Designing a nanobody against an Hpt domain-containing protein from Desulfobacterales

Target sequence: MNFKEMGANLGLDEDEFRELVELFIMSVGAEIKKLQQGLTVADAEQVMQCAHAIKGAAGNLGIMDVSDSANTIENQATNKDLTHVAQVVETLKEQFAVVQASVSS

Starting nanobody, numbered sequentially like the target rather than by an antibody scheme: QVQLVESGGGLVQAGGSLRLSCGASGTDIEINDMGWYRQASGKQRELVASITFFDITNYADSVKGRFTISRDNAKNTVYLQMNSLKPEDTAVYYCKAESVLRRRGVDYWGQGTQVTVSS

Computed backbone of the complex, before any changes:
Amino acid sequence: MNFKEMGANLGLDEDEFRELVELFIMSVGAEIKKLQQGLTVADAEQVMQCAHAIKGAAGNLGIMDVSDSANTIENQATNKDLTHVAQVVETLKEQFAVVQASVSS
Amino acid sequence: QVQLVESGGGLVQAGGSLRLSCGASGTDIEINDMGWYRQASGKQRELVASITFFDITNYADSVKGRFTISRDNAKNTVYLQMNSLKPEDTAVYYCKAESVLRRRGVDYWGQGTQVTVSS
Repeated sequence: MNFKEMGANLGLDEDEFRELVELFIMSVGAEIKKLQQGLTVADAEQVMQCAHAIKGAAGNLGIMDVSDSANTIENQATNKDLTHVAQVVETLKEQFAVVQASVSS
Repeated sequence: QVQLVESGGGLVQAGGSLRLSCGASGTDIEINDMGWYRQASGKQRELVASITFFDITNYADSVKGRFTISRDNAKNTVYLQMNSLKPEDTAVYYCKAESVLRRRGVDYWGQGTQVTVSS
């Protein structure tokens, strides 16, 4: 991830954008856990709501792979079709882990 | 210079609806936590609704199911849709912008808009 370029798109310097990414990690990490809980009990509304929040948060920062995966999950949950959601959740978790690693380095 | 300007207040009968707007200048609301607060005469200012930078919403128990906070980043505006209004909702309503960034960590308040709900 290019924090300097991404931050500039929001009018922020690199350190300020890095601070937003740290907040993103905390907030989206919690939403992913709630999403997985909803999936475990087949609560499509909970899956949809958590995916919606993740999509919006990622989109606001320009983290588009996470946003696109969350959008896919939201659409599946809105249609009450949870059969393929677990696969997309694993992709989302891998993409999220890349973001977590980018802040640590 | 950050400025927040509320509008949409007024007099309404109980059971009615109002939509408050908070237009922002000098900052982008998309990088702020935004909130609506209210202060009834003789009472402390209380949180009514908030929306985080990440679009996570919170509501006071007294307004859950009746009020909806939203934002339009393109218009740099935050809204409060107030339905099923009650006389106890009578107050001055204030918009607040709260930066999520330490270096920009000054809270801003609007001047308020009066909402009066008659029985």

Every structure here, and every gain, loss or tie in binding, was computed rather than measured.

1. R102→Q + R104→I changed the binder's CDR3. R102 had met target E19 through a salt bridge and a backbone hydrogen bond, while R104 had paired with target E16 and hydrogen-bonded to the backbone of G11. The swaps were predicted to weaken binding. No reliable pose emerged, possibly because neutral side chains could not replace the charge pairs.

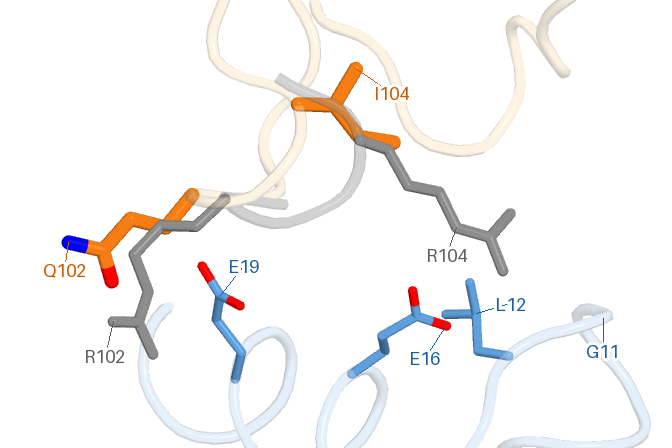
R102→Q + R104→I near target G11, E16 and E19, with old side chains gray, new ones orange and target residues blue. Only one of the repeated predictions is pictured each time, with dashes for its possible hydrogen bonds; the text counts only contacts that most of the models share.

2. R104→V changed only the arginine that reached target G11 and E16. With this swap, the modelled hold on the target weakened. The candidate could not be placed with confidence. Valine is short and uncharged, so it probably could supply neither the salt bridge nor the hydrogen bond.

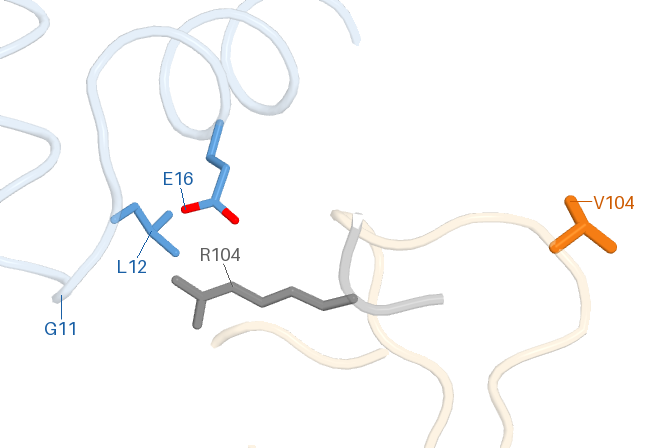
R104→V laid onto the earlier pose, near target G11, L12 and E16.

3. R102→I + R103→F replaced the binder's salt-bridge partners for target E19 and D13. Predicted affinity fell relative to the working design, still the starting sequence. The binding pose was uncertain. Hydrophobic side chains seemed ill suited to this acidic patch, though either swap could have been responsible.

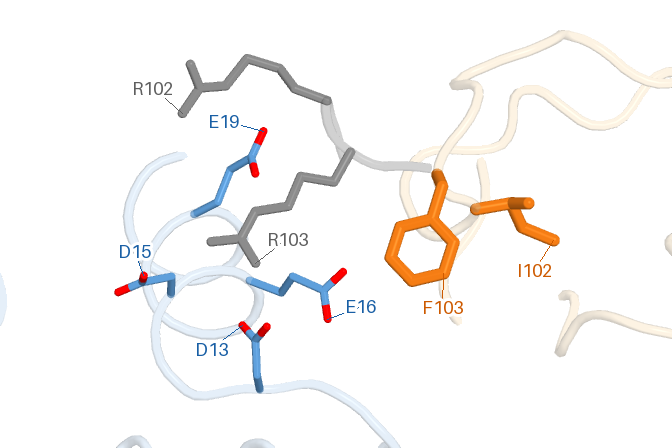
R102→I + R103→F laid onto the earlier pose, near target D13, E16 and E19.

4. F53→Y added a hydroxyl to a CDR2 ring that lay against target L20, N60 and L61, at a position whose backbone hydrogen-bonded to N60. The swap improved predicted binding, and this candidate became the working design. Y53 kept those neighbours without the backbone bond, while binder F54 gained contact with target L20 and binder I56 with target E31. The hydroxyl had no evident partner, so the benefit may have come from a reseating of the loop.

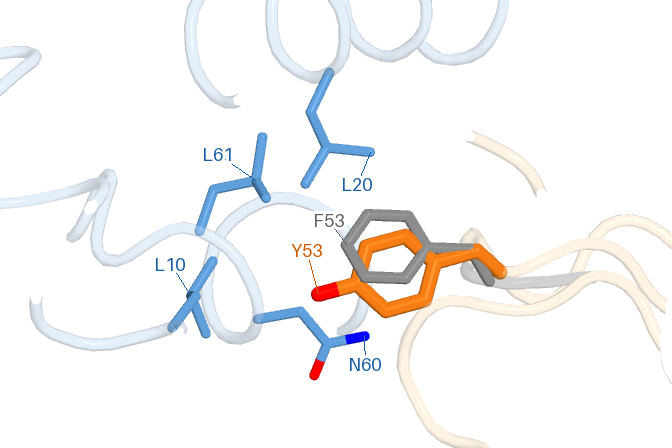
F53→Y beside target L20, N60 and L61.

5. L101→K + R102→N altered a binder leucine nestled among target L12, E16, E19 and L20, and the adjacent arginine that touched E19. With both applied, the interaction was expected to weaken sharply. No dependable pose was found. A lysine charge beside the target's leucines may have been costly, but the loss of arginine could also have contributed.

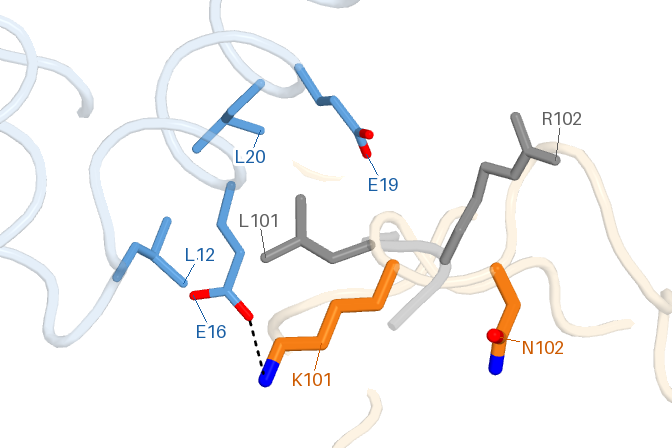
L101→K + R102→N near target L12, E16, E19 and L20.

6. Y53→K + L101→K put lysines in place of the ring touching target L20, N60 and L61 and the leucine touching L12, E16, E19 and L20. For this candidate, computed affinity dropped far below the working design's. Its placement was unresolved. Both old residues had covered target L20, a nonpolar surface that likely made a poor home for charges.

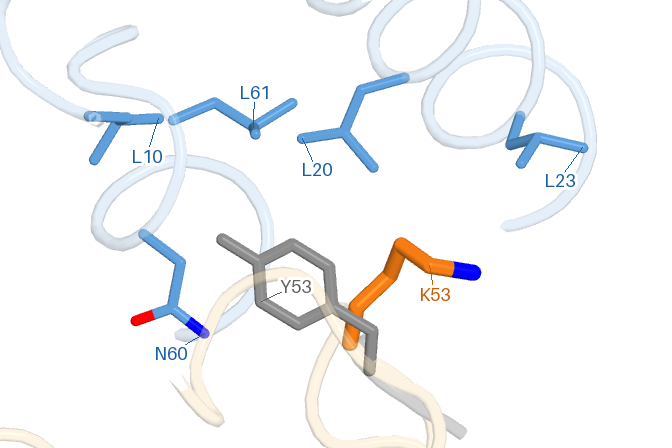
Y53→K + L101→K, showing position 53 near target L20, N60 and L61.

7. R102→K exchanged one basic residue for another at a position that rested against target E19 and bonded to it through the backbone. The swap had essentially no effect on predicted binding and was not kept. K102 preserved both interactions. A long, positive side chain apparently sufficed, and a backbone bond does not require arginine.

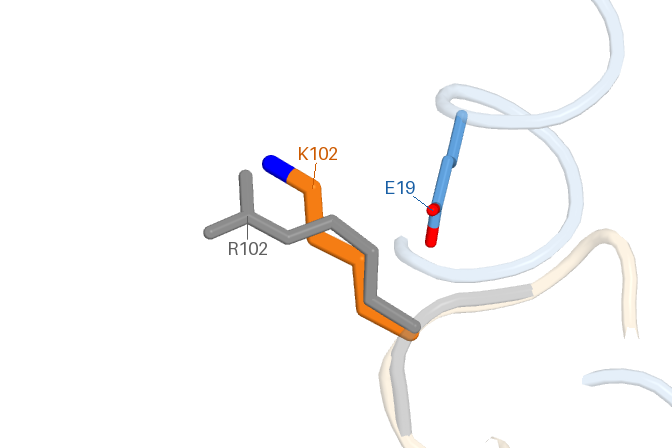
R102→K beside target E19.

8. F54→Y + L101→R changed the binder ring surrounded by target L20, L23, F24, S27, A57 and L61, along with the leucine by L12, E16, E19 and L20. Modelled binding weakened greatly. There was no trustworthy pose to inspect. Burying a hydroxyl or a charge costs favorable interactions with water, and either swap might have incurred that penalty.

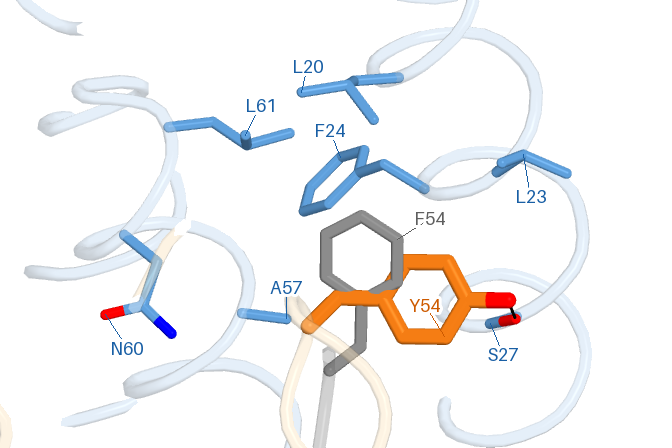
F54→Y + L101→R, showing position 54 among target L20, L23, F24, A57 and L61.

9. F54→A + L101→F shrank the residue in the pocket around target F24 and enlarged the one by L12 and L20. Predicted affinity fell steeply against the working design. The complex had no well-defined arrangement. Alanine probably left the pocket empty, and phenylalanine may have crowded its site, but the effects could not be separated.

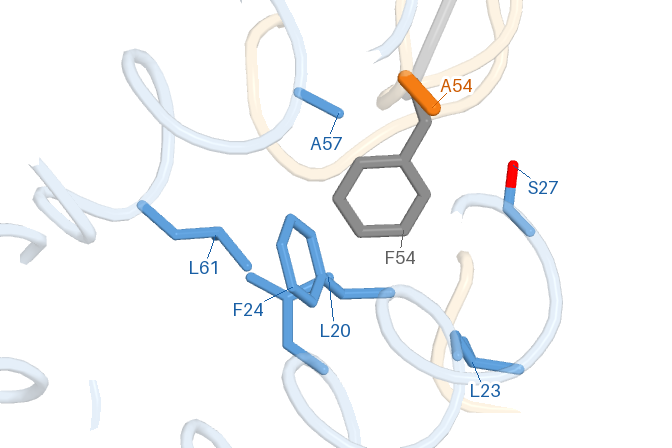
F54→A + L101→F, showing position 54 among target L23, F24, A57 and L61.

10. R104→M offered a long, neutral side chain where arginine had bonded to target G11 and E16. It weakened predicted binding. M104 made no lasting contact, binder R103 lost its salt bridge to target D13, and binder L101 and F54 slipped from target L12 and L20, respectively. Together with the valine result, this suggested that position 104 needed arginine's charged, hydrogen-bonding tip and not just length.

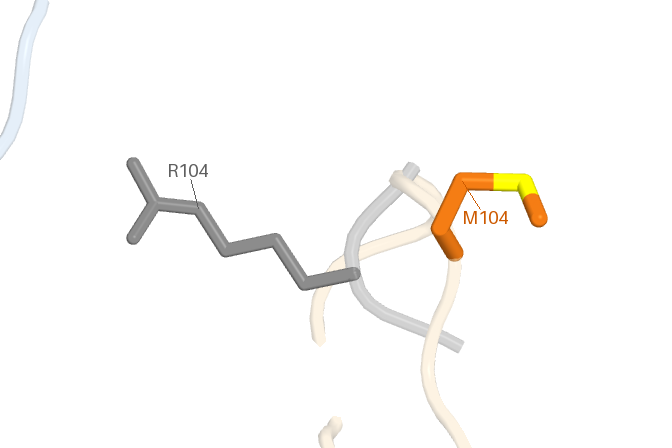
R104→M with the old binder laid onto the new pose, and no target residue close enough to draw.

11. F54→L placed a smaller hydrophobic residue in the pocket formed by target L20, L23, F24, S27, A57 and L61. With it, the computed grip on the target loosened. L54 reached only A57. Binder Y53 gained a hydrogen bond to the target F24 backbone and binder R103 a salt bridge to E16, but contacts with target N60, E31 and L12 were lost. Leucine apparently could not fill the space as the ring had.

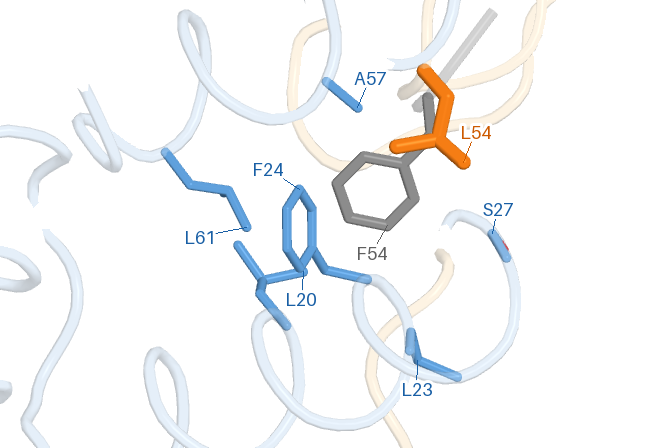
F54→L among target L20, L23, F24, S27, A57 and L61.

12. Y53→F + V100→P restored the original ring by target L20, N60 and L61 and replaced a valine touching L23. This candidate's predicted affinity fell below that of the working design. F53 regained its backbone bond to N60, P100 only grazed target E19, L20 and L23, and the extra contacts from candidate 4 disappeared. Undoing the tyrosine could explain the decline, leaving proline's role unclear.

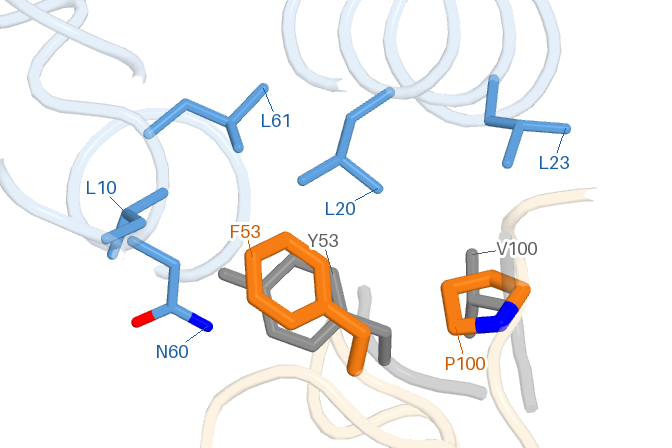
Y53→F + V100→P near target L20, L23, N60 and L61.

13. Y53→K, this time alone, replaced the ring lying against target L20, N60 and L61. It severely weakened predicted binding. No convincing pose remained, probably because a flexible, charged chain could not cover the leucines as a ring did. This swap alone could therefore account for the outcome of candidate 6.

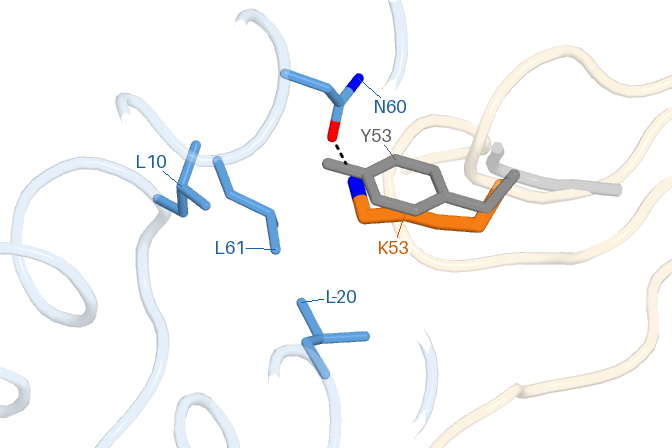
Y53→K near target L20, N60 and L61.

14. F54→S put a small polar residue into the largely nonpolar pocket around target L23, F24, A57 and L61. When it was applied, binding was expected to weaken drastically. The binder had no clear position on the target. Serine lacks both bulk and hydrophobicity, which may explain why it fared worse than leucine.

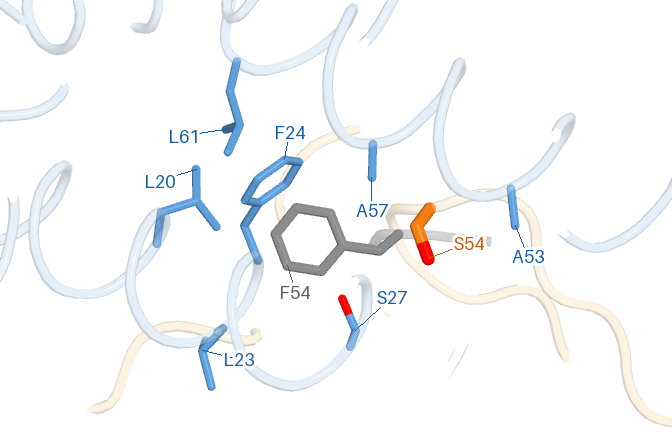
F54→S among target L23, F24, A57 and L61.

15. I56→S shortened a CDR2 side chain whose only steady contact was with target E31. Computed affinity sank far below the working design's. The pose became uncertain. That contact hardly explained so large an effect, although isoleucine may also have supported the loop or sheltered the nearby binder F54.

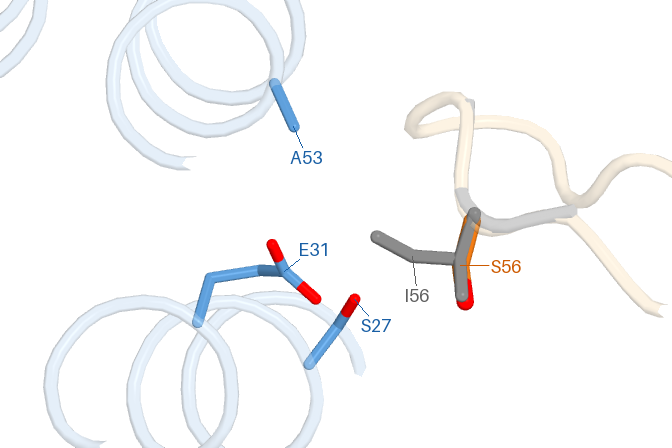
I56→S laid onto the earlier pose, near target S27, E31 and A53.

16. I31→Y + Y53→F changed a CDR1 residue touching target L12 and the ring by L20, N60 and L61. The pair left predicted binding about the same and was not carried forward. Y31 lay against L12 and L20 and hydrogen-bonded to the target L10 backbone. However, binder F53 did not reach L61, F54 lost L20, and L101 lost L12 and E19. The new tyrosine may have offset the removal of the old one.

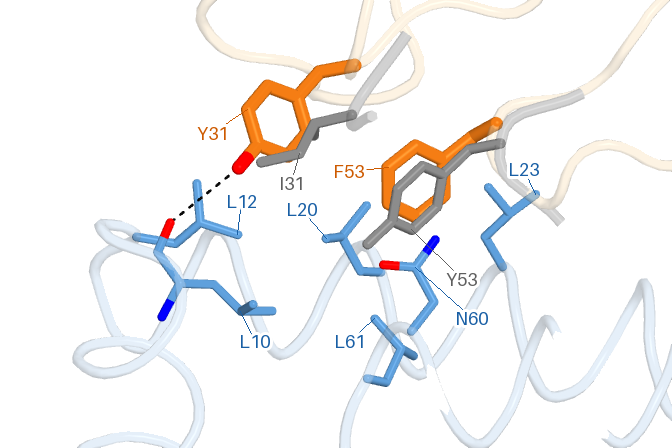
I31→Y + Y53→F near target L10, L12, L20, N60 and L61.

17. L101→R + R103→K replaced the leucine by target L12, E16, E19 and L20 and the arginine paired with D13. With these swaps, the modelled interaction weakened greatly. No credible pose was obtained. Since lysine preserved the charge at 103, the lost leucine was the likelier cause, though this candidate did not isolate it.

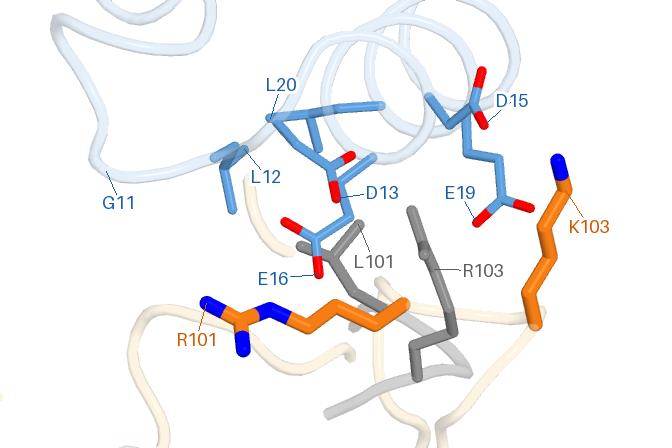
L101→R + R103→K near target L12, D13, E16, E19 and L20.

18. T52→N + S99→R changed a CDR2 and a CDR3 residue, neither of which had steadily touched the target. Predicted affinity rose substantially, and this candidate became the working design. N52 settled against target L23 and hydrogen-bonded to S27, while R99 made no stable contact. Binder Y53 gained a hydrogen bond to N60, N58 gained one to K34, and I56 reached S27, although F54 lost L20 and L101 lost L12 and E19. Asparagine may have anchored CDR2, and arginine may have shaped CDR3 or attracted the acidic target from a distance. Neither swap could be credited alone.

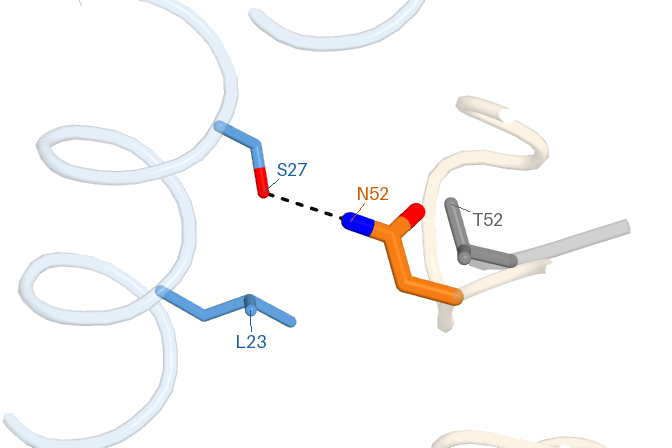
T52→N + S99→R, showing position 52 beside target L23 and S27.

19. Y53→A + N58→L removed the ring that touched target L20 and hydrogen-bonded to N60, along with the amide bonded to K34. The swaps greatly weakened predicted binding. The candidate lacked a reliable pose. Alanine could not have covered the same surface, and leucine's side chain cannot hydrogen-bond, so either loss may have mattered.

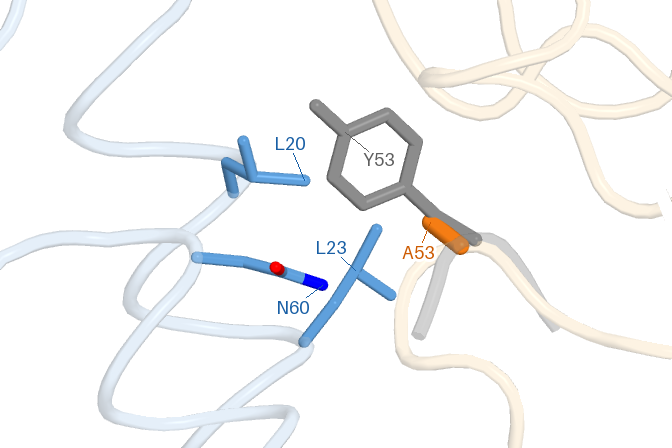
Y53→A + N58→L, showing position 53 near target L20, L23 and N60.

The best design was candidate 18, which carried T52→N + F53→Y + S99→R. It was predicted to bind far better than the starting nanobody, with a confidently modelled interface.

Final sequence: QVQLVESGGGLVQAGGSLRLSCGASGTDIEINDMGWYRQASGKQRELVASINYFDITNYADSVKGRFTISRDNAKNTVYLQMNSLKPEDTAVYYCKAERVLRRRGVDYWGQGTQVTVSS

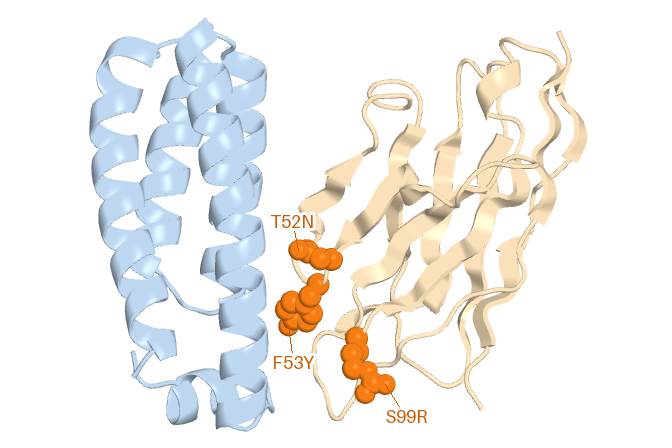
The final complex, with the target pale blue, the binder pale orange and the side chains that differ from the start as orange spheres.

For the target's nonpolar helical face, the predictions favored aromatic rings in the binder's CDR2: F54 in the pocket of target L23, F24, A57 and L61, and Y53 against L20 and N60. They also favored keeping I56 by target S27 and E31. Around this core, binder N52 and N58 supplied hydrogen bonds to target S27 and K34, though neither was tested alone, and N52 arrived together with R99.

In CDR3, the predictions favored nonpolar V100 and L101 against target L23 and L20, followed by positive side chains facing the acidic patch: R102 or lysine at target E19, R103 at D13 and E16, and R104 at E16 and the G11 backbone. Evidence for positions 100, 101 and 103 came only from combined swaps. The changes to avoid, on these predictions, were smaller or polar residues at 54, lysine at 53, serine at 56, a hydrophobic residue at 104 and, less certainly, a charge at 101.